# A nanobody against a DUF4168 domain-containing protein

The target, a DUF4168 domain-containing protein from Rhodobacterales: MPNAKMFTTALTALTIAVAPVATLPAMAQQSTAQAEISDTELDAFVVAFEDVIAIEQEYGTRLQDVTDEAEKQALINEAQAEITQAVEEAPDIEVDRYVEILEIAQADPDLQAKLTSRLQN

The starting nanobody: QVQLQESGGGLVQPGGSLRLSCSASGSLFTPIVMGWYRQALGKQRELVANITRGGRTRYIDSVKGRFTISRDNAKNMVYLQMNSLKPEDTAVYFCNALQRVFGKPFELEDYWGQGTQVTVSS

This is the structural model for those sequences.
């Protein structure tokens, strides 16, 4: 039987990675004035997004046996750093643009459909 | 529904090698991430390695340098080459595939194989 889970961490994982930067959302809103998202950008986003999911699987395993809160927080911080690095290294997309696309996709059904198509191949 | 079938497990001496294979069928789409987990007796299932459609790999520290994950997207296959096997690698190995929940682009669904036993013993 397949195990259906609501896996929302891809959106929250990047938010976790950049959450300490309190002023970034305001700067990102200014840069979102360029709202049109090309097919090339969507392709680049999907590659980065899939890399982030793979990191989250690793840290999910490492966290499952950790009971000490300080150690847990250290692993969460490490995961955030790894996710940020993966997005920084991703070809053809910048971190700010990745975050912008994530945010737009939460409320835009046309973008959701385009992303779904690419994620389902 | 994605259906996964593992093969390649068995009994091997310490220092030996095995190659695990997993085929994914029943889906029109390439899974976004595929991987191998293992579960030793009395322990929780843990990630061993995963690989994205683009070929980026990750490994847990205890297998780095000994295990290599690879995938063939055209055949929906994932492989785990296991070298320099140790008794602590003894476990049931499960193939895993992550797929989007249909119609919900930010929700993922795990699919699992039935598992293949790997036993490392002299």
């Amino acid at each position: 039987m397949p195990n259906a889970k609501m896996f929302t961490t891809a959106l929250t994982a990047l938010t976790i990675a950049v959450a300490p930067v309190a002023t970034l959302p305001a700067m990102a809103q200014q840069s979102t004035a360029q709202a049109e998202i090309s097919d090339t950008e969507l392709d680049a986003f999907v590659v980065a997004f899939e890399d982030v999911i793979a990191i989250e699987q690793e840290y999910g395993t490492r966290l499952q046996d950790v009971t000490d809160e300080a150690e847990k927080q250290a692993l969460i911080n490490e995961a955030q750093a790894e996710i940020t690095q993966a997005v920084e290294e991703a070809p053809d997309i910048e971190v700010d643009r990745y975050v912008e696309i994530l945010e737009i996709a939460q409320a835009d059904p046309d973008l959701q459909a385009k992303l779904t198509s690419r994620l389902q191949n | 529904q994605v259906q996964l079938q593992e093969s390649g497990g068995g009994l091997v001496q310490p220092g030996g090698s095995l190659r695990l294979s997993c085929s994914a069928s029943g889906s029109l789409f390439t899974p976004i991430v595929m991987g191998w987990y293992r579960q030793a007796l009395g322990k929780q299932r843990e990630l061993v390695a995963n690989i994205t459609r683009g070929g980026r790999t990750r490994y847990i520290d205890s297998v780095k340098g000994r295990f290599t994950i690879s995938r063939d997207n055209a055949k929906n296959m994932v492989y785990l080459q296991m070298n320099s096997l140790k008794p602590e690698d003894t476990a049931v190995y499960f193939c895993n595939a992550l797929q989007r929940v249909f119609g919900k682009p930010f929700e993922l669904e795990d699919y699992w194989g039935q598992g293949t036993q790997v036993t490392v013993s002299s």

The site is mostly helical. It offers an acidic patch (E50, D51, E58, E82), a polar Q57, a hydrophobic patch (F49, L102, A105, L115) and a C-terminal stretch from R118 to N121. Numbering runs sequentially along each chain and follows no antibody scheme.

All structures, and all verdicts on whether binding rises, falls or holds, are computed rather than measured. Each mutant is made from the best design so far, the incumbent, and compared with it. Edited positions always belong to the binder.

## CDR2 and its neighbouring loops

Q99 in CDR3 grazes target L119. Would skipping Q to E at position 99 mean missing a better binder?

Prediction: No, modelled binding declines. The mutant has no reliable pose, so its contacts cannot explain why.

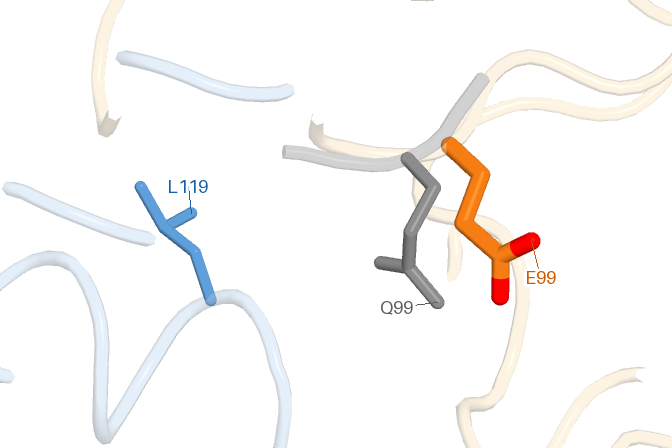
Q to E at position 99 beside target L119, with the old side chain gray, the new one orange and the target blue. Dashes in these pictures mark polar contacts in a single prediction; some don't hold up in repeat predictions, and the text doesn't count them.

T52 lightly touches target E50, D51 and A54, while P105 rests on target Q112. Should I expect T to E at position 52, with P to K at position 105, to preserve binding or change it?

Prediction: Expect a change for the worse, with no dependable pose. A glutamate may be repelled by the acidic patch, though losing the rigid proline could also matter.

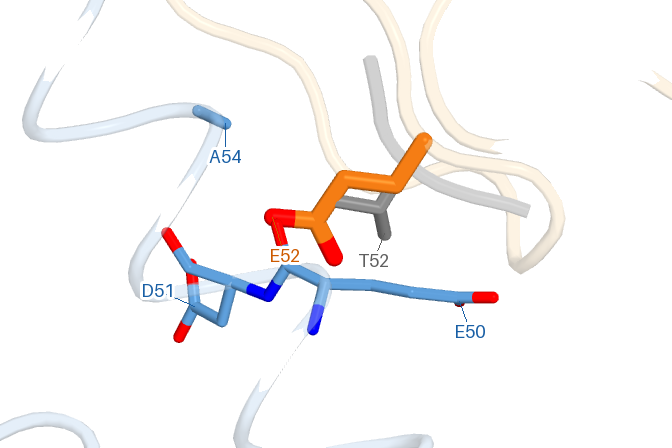
T to E at position 52, with target E50, D51 and A54.

T30 skims target L119 to N121, and R56 forms a salt bridge with target D51. Do T to H at position 30 and R to Y at position 56 leave affinity intact?

Prediction: No, predicted affinity drops, and the placement is uncertain. Tyrosine cannot replace arginine's charge, a plausible cost, but neither edit is tested alone.

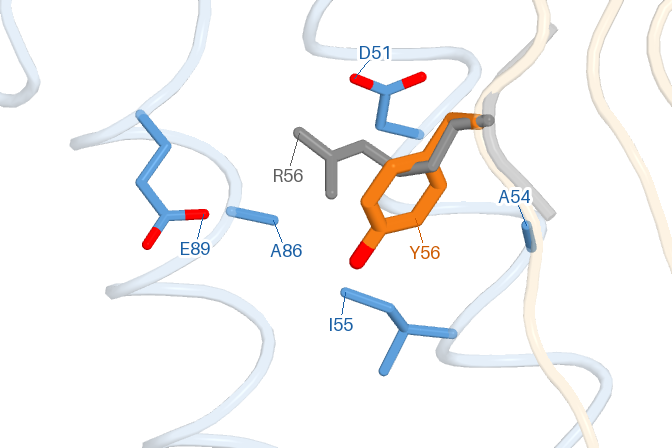
R to Y at position 56, with target D51, I55 and E89.

R56 pairs with target D51, and L98 lies against target Q57. Are R to N at position 56 and L to R at position 98 together a help, a hindrance or neither?

Prediction: A hindrance to modelled binding. No trustworthy pose emerges, but removing the charge that faces D51 is again a suspect.

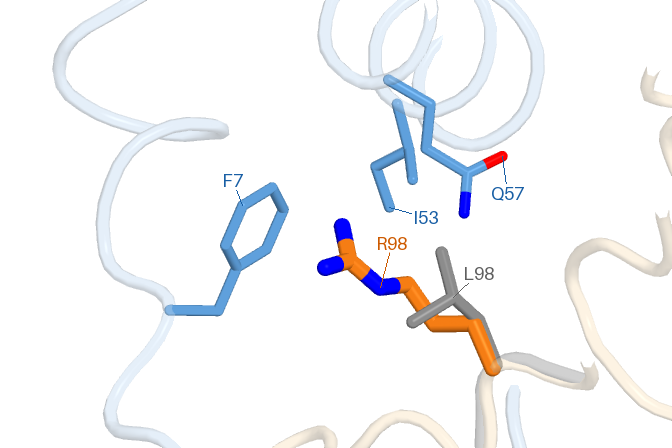
L to R at position 98, laid onto the earlier design's pose, with target F7, I53 and Q57.

T30 brushes the target's C-terminus, and D110 brushes target P2, N3 and Q57. Do T to S at position 30 and D to N at position 110 reduce the binder's hold?

Prediction: Yes, the computed hold is reduced. Both edits are mild and the pose is unresolved, leaving the loss unexplained.

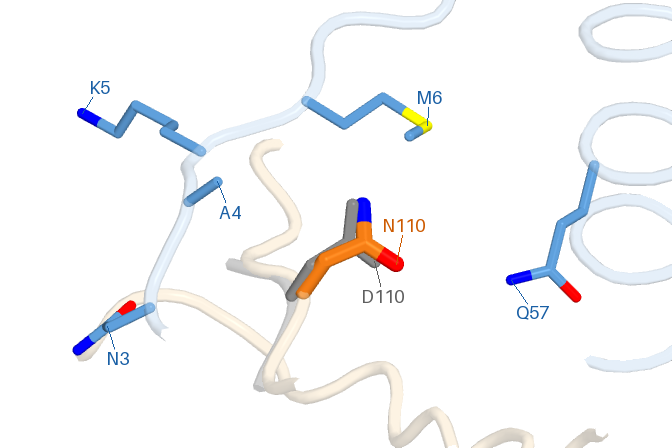
D to N at position 110, with target N3, K5 and Q57.

L98 meets target Q57, while F106 nestles among target L11, F49, L102, A105 and L115. Would discarding L to I at position 98 with F to W at position 106 cost us a better binder?

Prediction: No, binding is expected to decline, and the new contacts are uncertain. Tryptophan may be too bulky for the patch, or the branched isoleucine may fit poorly.

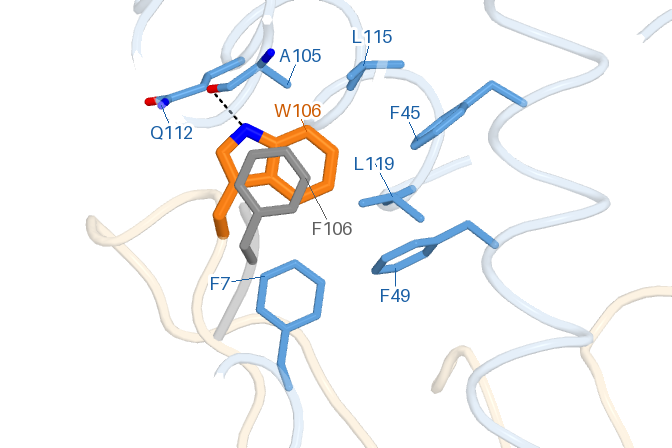
F to W at position 106, with target F49, A105 and L115.

F29 leans on target Q120. R53 pairs with target E50, hydrogen-bonds to the R118 backbone and lies against L119. Should F to Y at position 29 and R to H at position 53 leave binding intact or alter it?

Prediction: They lower predicted binding and give no convincing pose. Histidine, shorter and mostly neutral, probably cannot do arginine's several jobs, although the tyrosine may contribute. The starting design remains the incumbent.

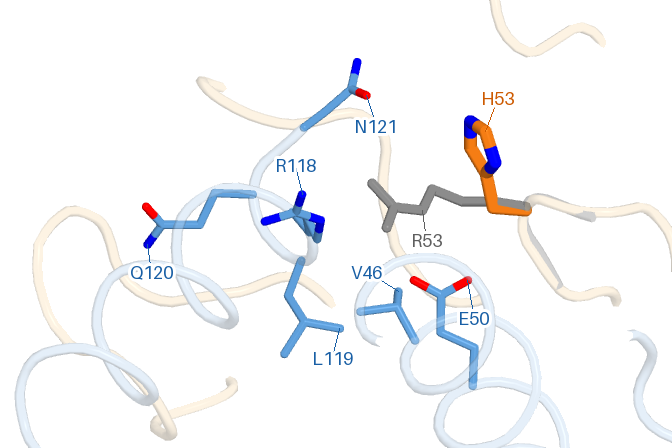
R to H at position 53, laid onto the earlier design's pose, with target E50, R118 and L119.

## The base of CDR3

N96 hydrogen-bonds to target Q57, and R100 lies across target L119 and Q120. Is affinity unchanged by N to T at position 96 with R to A at position 100?

Prediction: No, predicted affinity rises greatly, and this mutant becomes the incumbent. T96 only grazes Q57, while A100 keeps the L119 contact. Binder T30 gains a backbone hydrogen bond with target N121, and binder V33 meets target A54. In the framework, Y37 trades its hydrogen bond to Q57 for packing, and Q44 and R45 release target Q64. Trimming the arginine may let the binder settle differently, but the credit belongs to the pair.

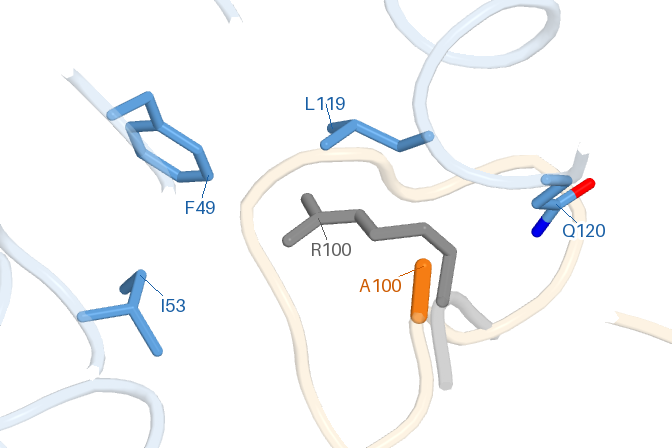
R to A at position 100, with target L119 and Q120.

T96 and L98 now both skim target Q57, and L98 also skims I53. What is the verdict on T to N at position 96 with L to K at position 98: help, hindrance or neither?

Prediction: Neither, really, for computed binding, so the incumbent stays. N96 regains its bond to Q57, and K98 lies along I53 and Q57. Framework contacts with target Q64 return, but binder V33 loses target A54 and binder Y37 loses target T61. The gains and losses may cancel.

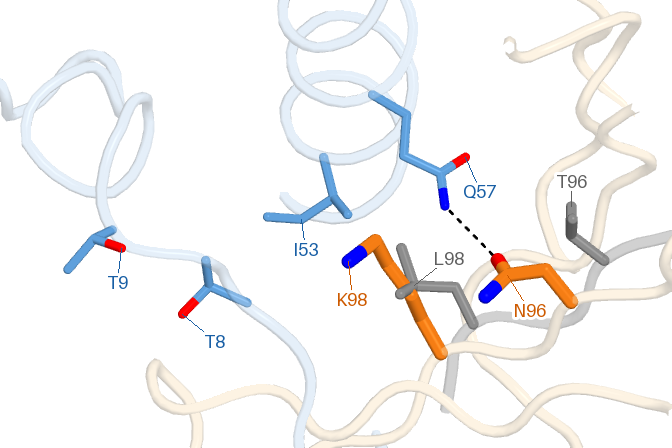
L to K at position 98 and T to N at position 96, with target I53 and Q57.

## Around target E50 and the C-terminus

I32 contacts target E50 and L119, and G54 just reaches E50. Do I to V at position 32 and G to D at position 54 loosen the hold?

Prediction: Yes, the modelled hold weakens. V32 keeps E50 but loses L119, D54 puts a negative charge beside E50, and binder T30 loses its backbone bond to target N121. Repulsion and lost packing are both plausible causes.

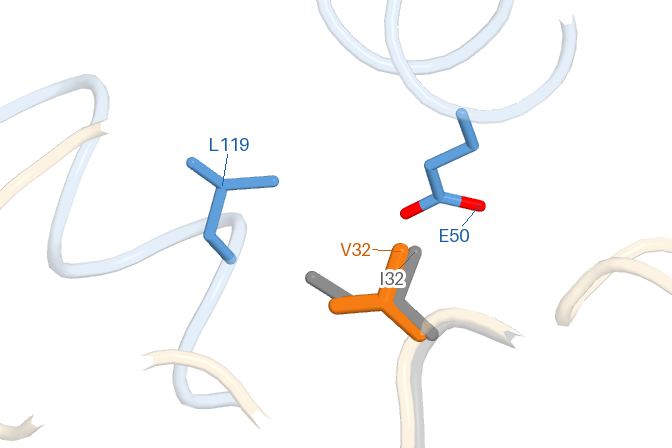
I to V at position 32, with target E50 and L119.

P31 has no steady target contact, while binder F102 rests on target Q120. Would passing over P to F at position 31 with F to P at position 102 mean missing a better binder?

Prediction: Yes, it is predicted to bind better and becomes the incumbent. F31 makes no steady contact either, and P102 only brushes target T116 and Q120. Binder A100 gains a backbone hydrogen bond to Q120, while T30 loses its own to target N121. Removing one proline and adding another may improve the loop shapes, though the edits cannot be separated.

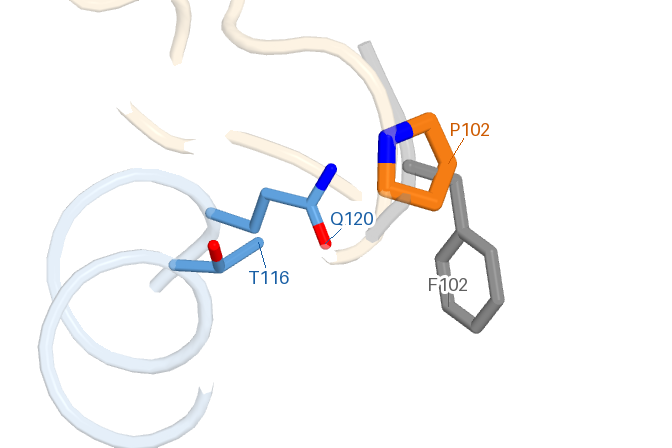
F to P at position 102, with target T116 and Q120.

R53 now presses against target E50 and L119, forms a salt bridge with E50 and bonds to the backbones of R118 and L119. Should I expect R to L at position 53 to preserve binding or change it?

Prediction: Expect far worse binding. L53 keeps only the packing against E50, and binder A100 loses L119. A new backbone bond from binder G54 to E50 does not compensate. This lone edit suggests that arginine's charge and reach tie two parts of the site together.

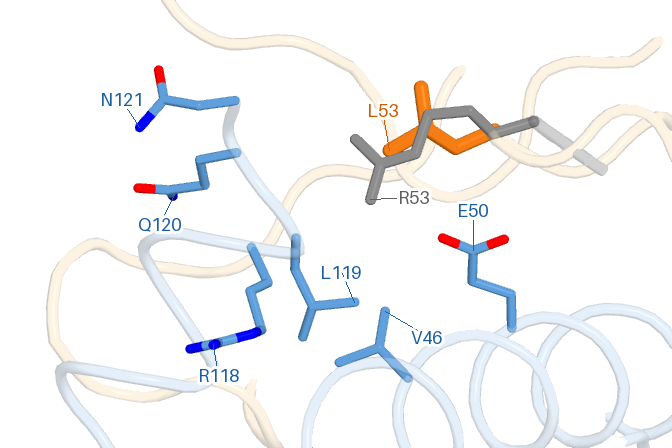
R to L at position 53, with target E50, R118 and L119.

F29 and Q99 both touch target Q120, and Q99 also bonds to the target's L119 backbone. Do F to N at position 29 and Q to E at position 99 leave affinity intact?

Prediction: Yes, computed affinity is about the same, and the incumbent stays. N29 still meets Q120, while E99 has no steady contact. Since E99 alone sets the starting design back, its effect seems to depend on the surrounding sequence.

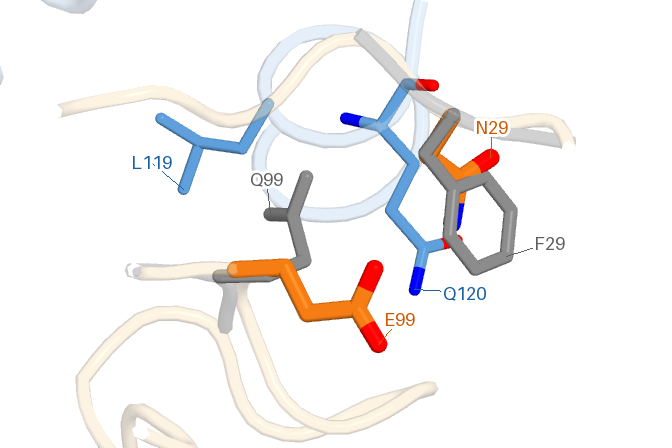
F to N at position 29 and Q to E at position 99, with target L119 and Q120.

F29 sits against target Q120, while A100 touches target L119 and bonds through its backbone to Q120. Do F to L at position 29 and A to L at position 100 help, hinder or do neither?

Prediction: They hinder modelled binding. L29 keeps Q120, and L100 spreads over target T116, L119 and Q120. Further along CDR3, P105 loses target L115, while F106 gains it but loses target L102 and Q106. Bulk at position 100 may displace the loop tip, though the other edit could share the blame.

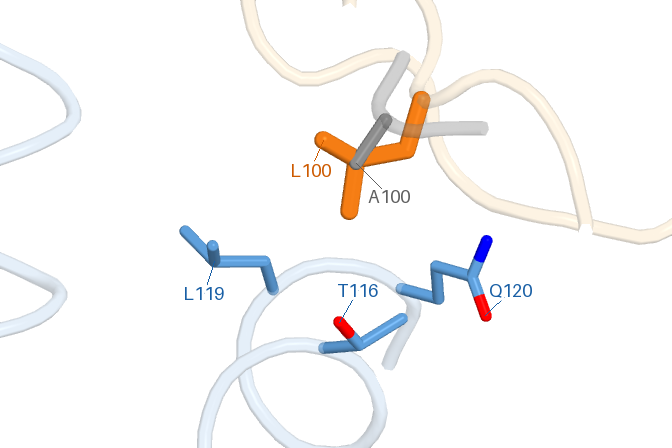
A to L at position 100, with target T116, L119 and Q120.

G103 makes glancing contact with target Q112 and T116. Does G to R at position 103 reduce the hold?

Prediction: No, the predicted hold is essentially unaffected, and the edit is not carried forward. R103 touches the same residues just as lightly, with mixed gains and losses elsewhere. Its side chain probably lies mostly in solvent.

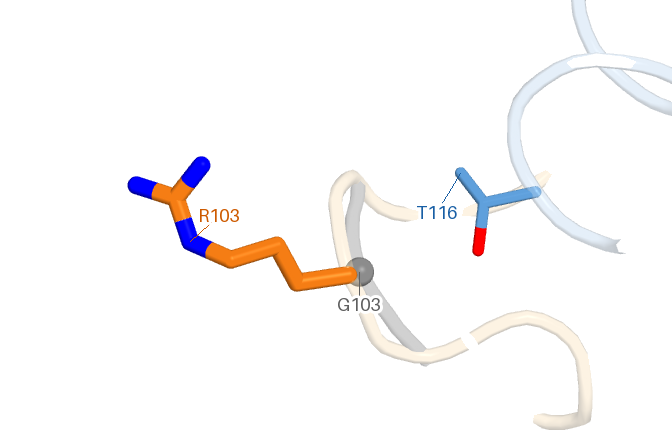
G to R at position 103, with target T116.

I32 rests against target E50 and L119. Would leaving out I to P at position 32 mean missing a better binder?

Prediction: Yes, keep it as the incumbent, since predicted binding improves. P32 touches the same two residues, so the contacts do not explain the gain. Proline may stiffen CDR1 in a suitable shape.

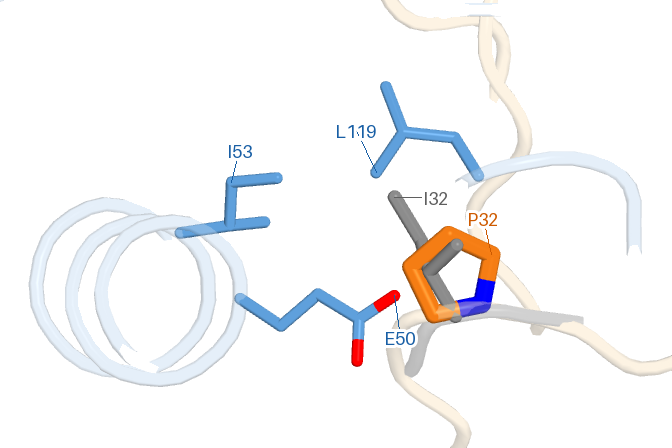
I to P at position 32, with target E50, I53 and L119.

## The whole interface

The best design overall: QVQLQESGGGLVQPGGSLRLSCSASGSLFTFPVMGWYRQALGKQRELVANITRGGRTRYIDSVKGRFTISRDNAKNMVYLQMNSLKPEDTAVYFCTALQAVPGKPFELEDYWGQGTQVTVSS

It carries P to F at position 31, I to P at position 32, N to T at position 96, R to A at position 100 and F to P at position 102. Its interface is modelled with confidence, and it is predicted to bind far better than the start.

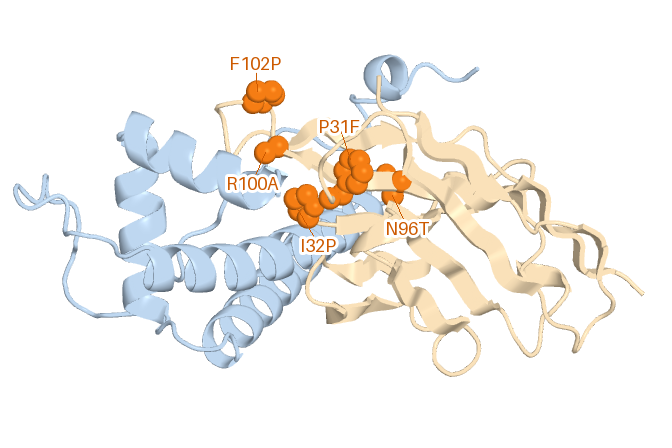
The final complex, with the target pale blue, the binder pale orange and side chains that differ from the start as orange spheres.

The predictions favor a positively charged CDR2 facing the acidic patch. Binder R53 has the clearest support, linking target E50 to the backbone of R118 and L119. Binder R56 pairs with target D51 and E89, and binder R58 with target E58 and E82. Binder N50 and Y37 supply hydrogen bonds around target Q57 and T61, while the hydrophobic F106 and L108 cover target F49, L102, A105 and I53.

Near target L119 and Q120, the predictions favor compact binder residues: proline at 32 and, on evidence from paired edits, alanine at 100 and proline at 102. Positions 29 and 103 appear more tolerant. The modelled outcomes argue against removing the CDR2 arginines at 53 and 56 and, less directly, against placing acids beside target E50 and D51 or adding bulk at binder positions 100 and 106.